The target is an addiction module antidote protein of the HigA family from Hyphomicrobiales, possibly just one domain of it. The binder is a nanobody.

Target sequence: MTLSILPPVHPGEILREEYLVPLNMSAGALAKELNVPRTRIERLAKEYTSLTPDTALRLAKFFRTTPEFWMNMQASYDLKTEAAAIKDELAEIHELEAA

Starting nanobody: QVQLQESGGGLVQAGGSLRLSCAASGRRIFLFSMGWYRQAPGKERELVATIDFLGSIEYADSVRGRFTIARDNAKNTVYLQMNSLNPEDTAVYYCNAQALPGLPGGRYEYWGQGTQVTVSS

A model of the two together, with the target as the first chain:
């Protein structure tokens, strides 16, 4: 499996830099719109926590995206981060032989 | 505002190769889904390949295995390596950038002006 050369993108970075900042919307204001605690959105936007399916569904409804847009972003971040962390361990695993 | 400039087109003999480049300016493309489309005379513009900002790739069946899309976010550029070309690949090739969904006031889509690829037998 060839890793993408693109750097990991945390969903919180996208939420903060591409949605909240351009809309001049605080994390607290978004949390109110999503009916979730303020700290959930604050931590996500600071990249301290992972995006959960619950939050992905609420973001998708509010911003008119698919939930998969957000969840795929989180999955990609997790895979790239973990691949870097366990690179040497993966190198010791031998591919299944054909036939 | 995003400006897209294609280059690398030209005349090539069947079986040959070309590498198209699409240089973006105005914004960093790392948040865009990038793609190549082509339009032959008298035909509709068709998808050739896409690569999203997470690196997920899709190819048209007619080019799978022969063409490779790649993006270099550091150079703000996307590429299309075209191998084993045949005359049916003759077309104008267009670079496409699609912005993230739901962004306020932004255009969803940007196109380059195209670069001609002609494959002779």

The target site combines acidic Glu13, Glu17 and Glu18 with hydrophobic Ile14, Tyr19, Leu23, Phe69 and Met73, all in helices, and loop residues such as Leu6 and Val9. Numbering is sequential along each chain, not an antibody scheme.

All structures and binding effects here are model predictions, so experiments might show otherwise. Each variant alters the incumbent, the best design so far, beginning with a nanobody that has no reliable pose.

## Variant 1

Problem: What do Leu31→Asn in CDR1, Leu54→Tyr in CDR2 and Gly102→Val in CDR3 do together?

Solution: They are predicted to impair binding. Neither design docks reliably, so contacts cannot explain why.

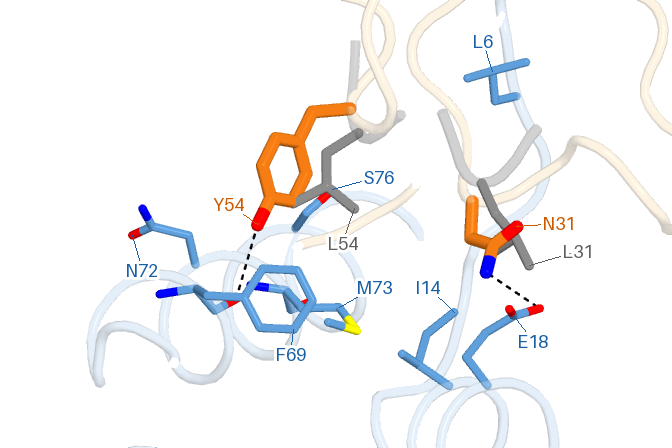
Leu54→Tyr and Leu31→Asn near target Ile14, Glu18 and Met73, with old side chains gray, new ones orange and target residues blue. Each close-up shows one of several predicted models, with close polar atoms joined by dashes; some don't hold up in repeat predictions, and the text doesn't count them.

## Variant 2

Problem: What about Asp52→Met in CDR2, with Gly102→Val and Leu103→Met in CDR3?

Solution: This set is computed to be unfavorable. It removes a charge and adds hydrophobic bulk, but still yields no dependable pose to interpret.

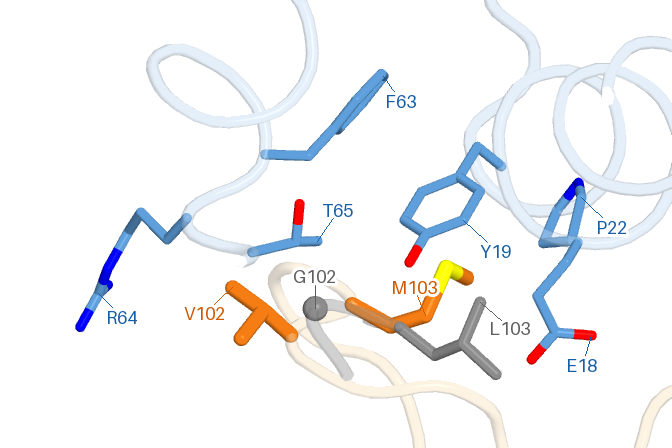
Leu103→Met and Gly102→Val near target Tyr19, Phe63 and Arg64.

## Variant 3

Problem: How does the nanobody respond to Leu31→Arg, Leu54→Ile and Gly55→Thr?

Solution: The modelled interaction gets much stronger, making this the incumbent. A clear pose emerges, with Arg31 forming salt bridges to target Glu13, Glu17 and Glu18 and lying against Ile14. In CDR2, Ile54 packs against target Met73 and makes a backbone hydrogen bond to Lys80, while Thr55 hydrogen-bonds to Ser4 and Lys80 and touches Leu6. Arginine's broad, positive tip plausibly suits clustered glutamates, though no substitution is isolated here.

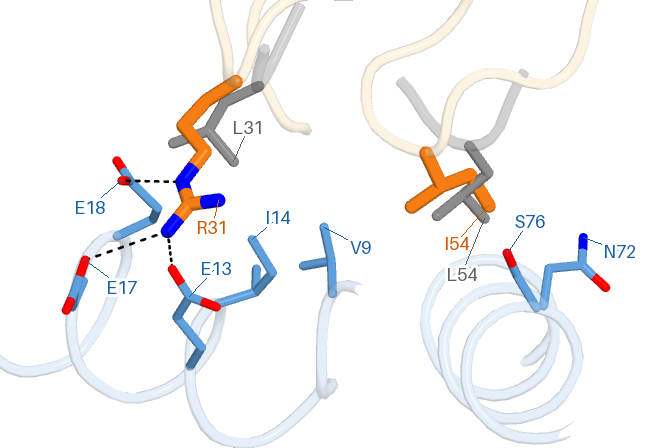
Leu54→Ile and Leu31→Arg near target Val9, Glu13, Glu17 and Glu18.

## Variant 4

Problem: What happens with Arg31→Lys, plus Leu103→Ser and Pro104→Leu in CDR3?

Solution: The variant is predicted to bind far more weakly, and its pose becomes uncertain. Lysine keeps the charge but offers fewer hydrogen-bond donors. Leu103 and Pro104 had rested on target Tyr19 and Leu23, respectively, so any of the three changes could matter.

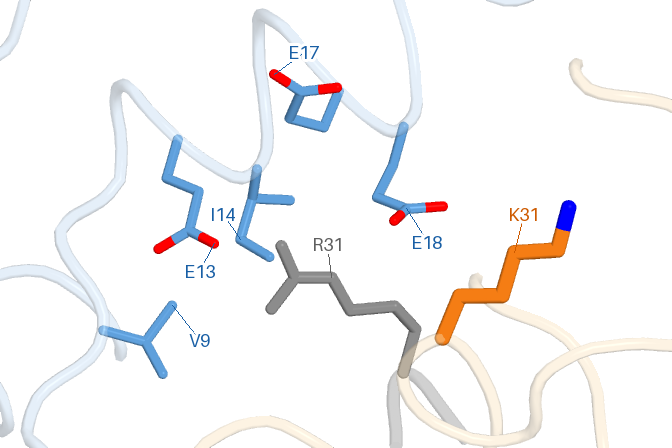
Arg31→Lys near target Glu13, Glu17 and Glu18.

## Variant 5

Problem: How do Ile54→Val, Leu100→Gln and Pro104→His fare?

Solution: They are computed to be strongly unfavorable. No reliable pose remains. Valine shortens the side chain facing target Met73, and polar residues replace CDR3's Leu100, which met Glu18, Tyr19 and Phe69, and Pro104, which met Leu23. Lost hydrophobic packing is a likely cause.

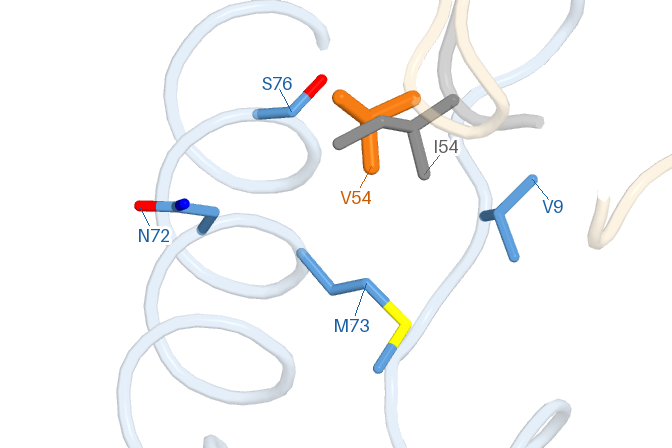
Ile54→Val near target Val9 and Met73.

## Variant 6

Problem: What does Pro104→Ala do alone?

Solution: It is predicted to impair binding. Proline's ring lay against target Leu23, whereas alanine only grazes Arg64. The ring probably supplies both packing and loop rigidity.

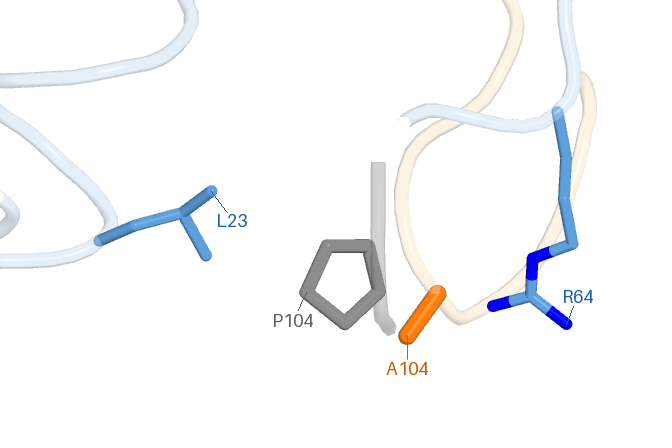
Pro104→Ala near target Leu23 and Arg64.

## Variant 7

Problem: What follows from Phe30→Leu in CDR1, with Ile54→Lys and Thr55→Ile?

Solution: The modelled interaction gets much weaker, and docking becomes unreliable. Phe30 only brushed target Glu18. More suspect is lysine's charge beside hydrophobic Met73 and positive Lys80, although Thr55's hydrogen-bonding hydroxyl goes too.

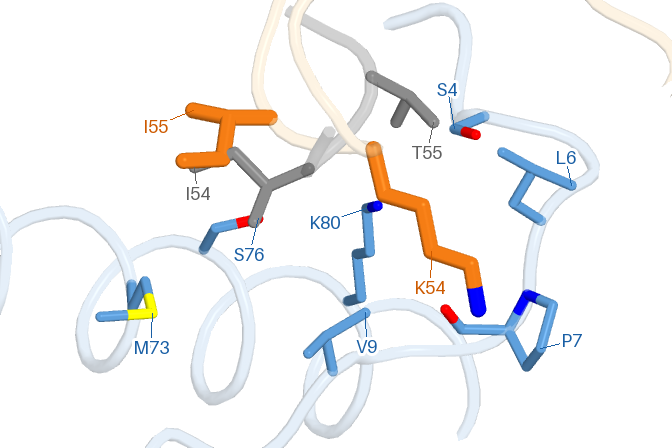
Ile54→Lys and Thr55→Ile, laid onto the incumbent's pose, near target Ser4, Met73 and Lys80.

## Variant 8

Problem: How do Ile54→Leu, Thr55→Ile and Gly102→Asn combine?

Solution: Together they are computed to be unfavorable. Leu54 adds packing against target Val9 and Ser76, and Asn102 hydrogen-bonds to the backbone of Phe63 and Arg64, which glycine hardly touched. Ile55 keeps Leu6 but loses the bonds to Ser4 and Lys80. Extra contacts evidently do not guarantee a predicted gain.

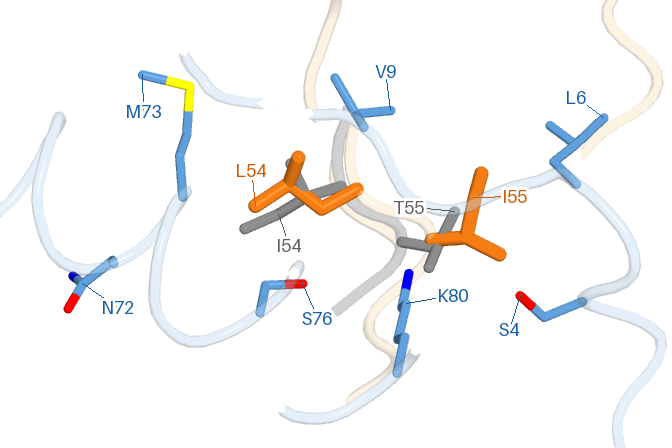
Ile54→Leu and Thr55→Ile near target Leu6, Val9, Met73 and Lys80.

## Variant 9

Problem: What about Ile54→Leu by itself?

Solution: The variant is predicted to bind more tightly and becomes the incumbent. Leucine keeps the contact with target Met73 and the backbone bond to Lys80, and also reaches Val9, perhaps because it branches farther from the backbone. The previous setback therefore probably arose from Ile55, Asn102 or both.

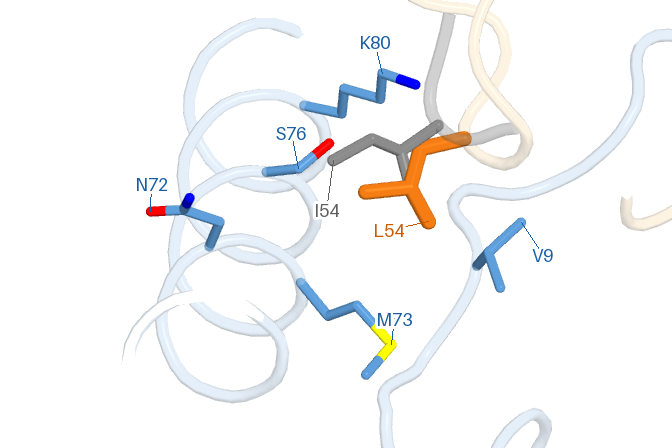
Ile54→Leu near target Val9, Met73 and Lys80.

## Variant 10

Problem: What is the effect of Leu54→Asp?

Solution: It is predicted to impair binding severely, leaving no trustworthy pose. Leucine nestled against target Val9 and Met73, where a short, charged side chain would probably shed water with little compensation.

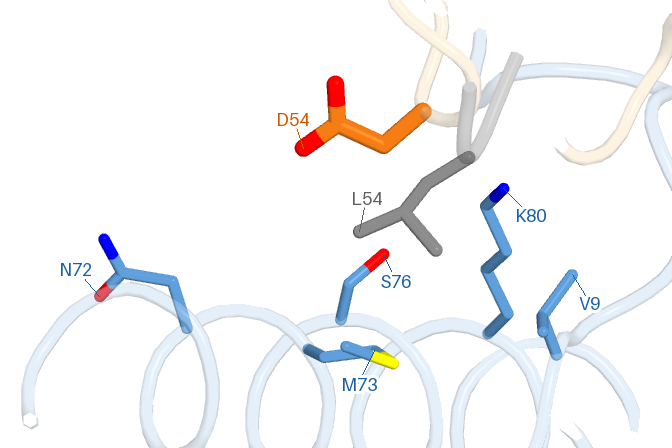
Leu54→Asp near target Val9, Met73 and Lys80.

## Variant 11

Problem: Where do Leu54→Met, Leu100→His and Pro101→Thr lead?

Solution: The modelled interaction weakens sharply, and the pose is lost. Methionine stays hydrophobic but is more flexible than leucine. Leu100 and Pro101 both covered target Phe69, and Pro101 also met Thr65 and made a backbone hydrogen bond to Tyr19. Their more polar replacements may fit this patch poorly.

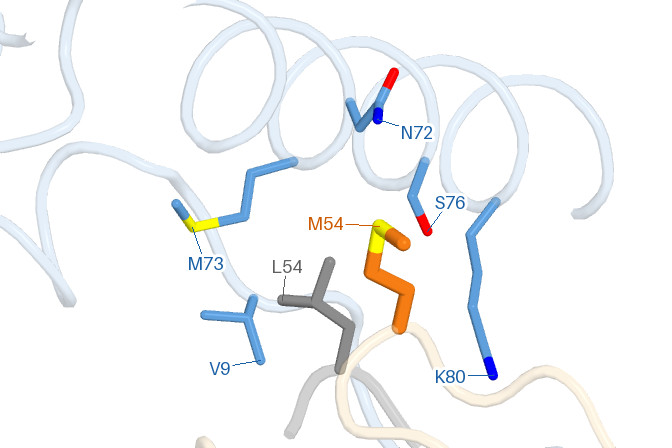
Leu54→Met near target Val9 and Met73.

## Variant 12

Problem: What comes of Arg31→Thr, Pro101→Gln and Gly102→Asn?

Solution: The combination is computed to be highly unfavorable. It docks unreliably. Threonine cannot form salt bridges to the target glutamates, glutamine removes the ring that lay on Phe69, and asparagine enlarges a residue that made only light contact. Their shares cannot be separated.

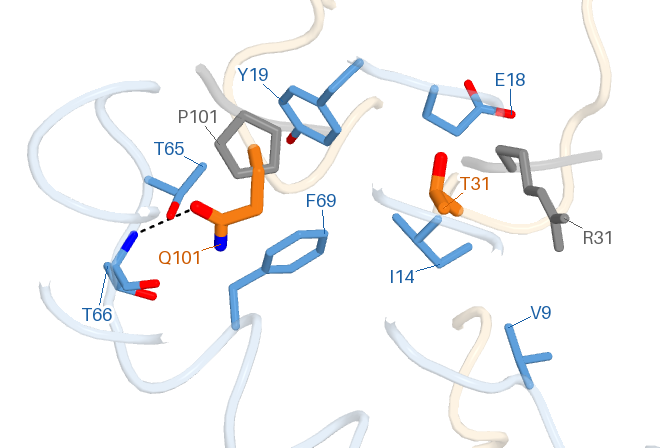
Pro101→Gln and Arg31→Thr near target Glu18, Tyr19 and Phe69.

## Variant 13

Problem: How do Arg31→Tyr, Thr55→Pro and Leu103→Gly perform?

Solution: This variant is predicted to bind more weakly. The pose survives, with Tyr31 hydrogen-bonding to target Glu13 and lying along Ile14, Glu17 and Glu18. Arg31's salt bridges are gone, though binder Arg27 gains one to Glu18. Pro55 rests on target Leu6 and Lys80, Leu54 loses its Val9 packing, and Gly103 gives up leucine's hold on Tyr19 and Leu23. These losses may outweigh the gains.

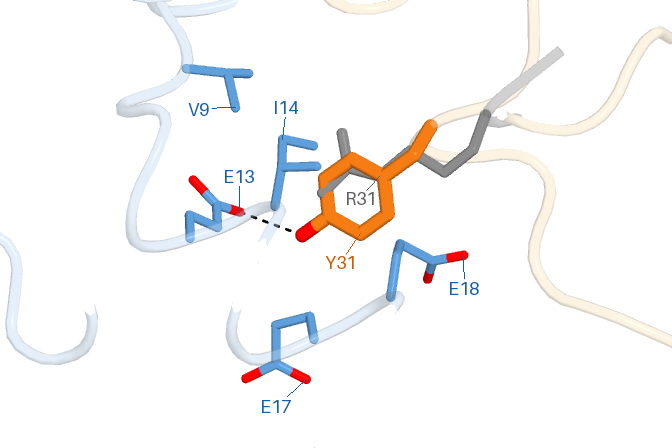
Arg31→Tyr near target Glu13, Ile14, Glu17 and Glu18.

## Variant 14

Problem: What do Thr55→Gly, Ala99→Ser and Leu103→Arg bring?

Solution: They are predicted to improve binding, and all pass into the new incumbent. Arg103 gives up target Leu23 but stays against Tyr19, adding a salt bridge to Glu18 and a hydrogen bond to its backbone. Gly55 loses threonine's bond to Lys80, and CDR3 position 99 makes no lasting contact either way. Arg103 is the likeliest contributor, but is not tested alone.

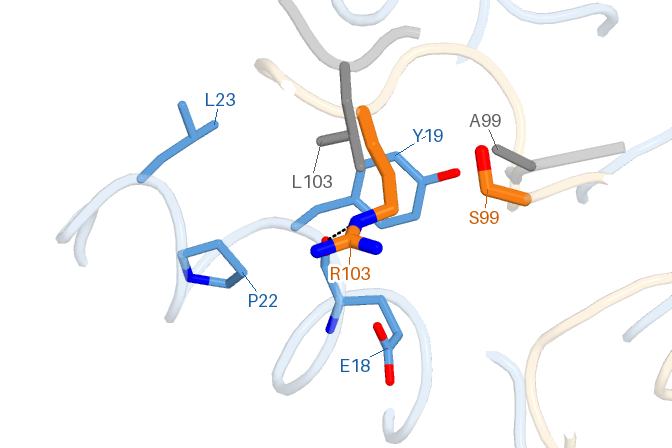
Leu103→Arg and Ala99→Ser near target Glu18, Tyr19 and Leu23.

## Variant 15

Problem: What does Phe30→Arg do next to Arg31?

Solution: The substitution is computed to be unfavorable. Phe30 had no consistent target contact, while Arg30 forms a salt bridge to target Glu13 and binder Arg27 gains one to Glu18. However, Arg31 loses its bridge to Glu17. The arginines may compete, or phenylalanine may support the loop, but the contacts do not settle it.

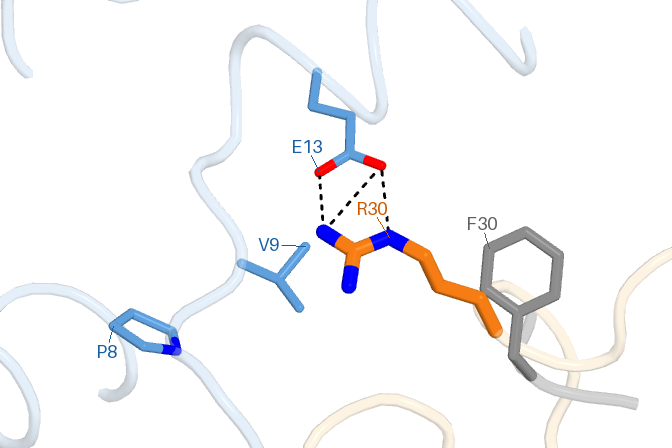
Phe30→Arg near target Pro8, Val9 and Glu13.

## Variant 16

Problem: What results from Arg31→Gln, Leu100→Thr and Pro101→Ala?

Solution: The variant is predicted to bind much more weakly. It has no dependable pose. Glutamine removes the charge facing the three target glutamates, and both CDR3 side chains over Phe69 shrink, probably undermining two anchors at once.

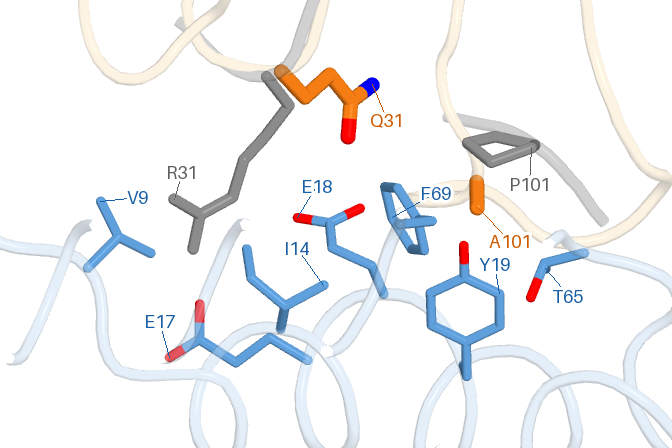
Arg31→Gln and Pro101→Ala, laid onto the incumbent's pose, near target Glu17, Glu18 and Phe69.

## What the predictions favor

Variant 14 is the best overall, with a confident modelled interface and far stronger predicted binding than the start. It carries Leu31→Arg, Ala99→Ser and Leu103→Arg, with positions 54 and 55 back at their original residues.

Final nanobody: QVQLQESGGGLVQAGGSLRLSCAASGRRIFRFSMGWYRQAPGKERELVATIDFLGSIEYADSVRGRFTIARDNAKNTVYLQMNSLNPEDTAVYYCNAQSLPGRPGGRYEYWGQGTQVTVSS

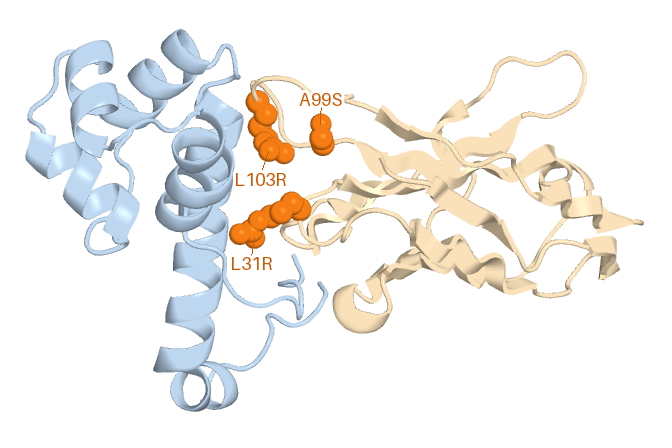
The final complex, with the target pale blue, the binder pale orange and side chains that differ from the start as orange spheres.

The predictions favor arginine at binder position 31, facing target Glu13, Glu17 and Glu18, and probably at 103, facing Glu18 and Tyr19, although neither was changed alone.

Elsewhere they favor nonpolar side chains. Leucine at 54 fits target Val9 and Met73 better than isoleucine, and proline at 104 suits Leu23 better than alanine. Binder Leu100 and Pro101 cover target Phe69, as does the untested Phe53, which also meets Ile14 and Met73. Glycine suffices at 55 and 102.

The predictions argue against charge at 54, another arginine at 30 and, less conclusively, smaller or more polar residues at 100 and 101.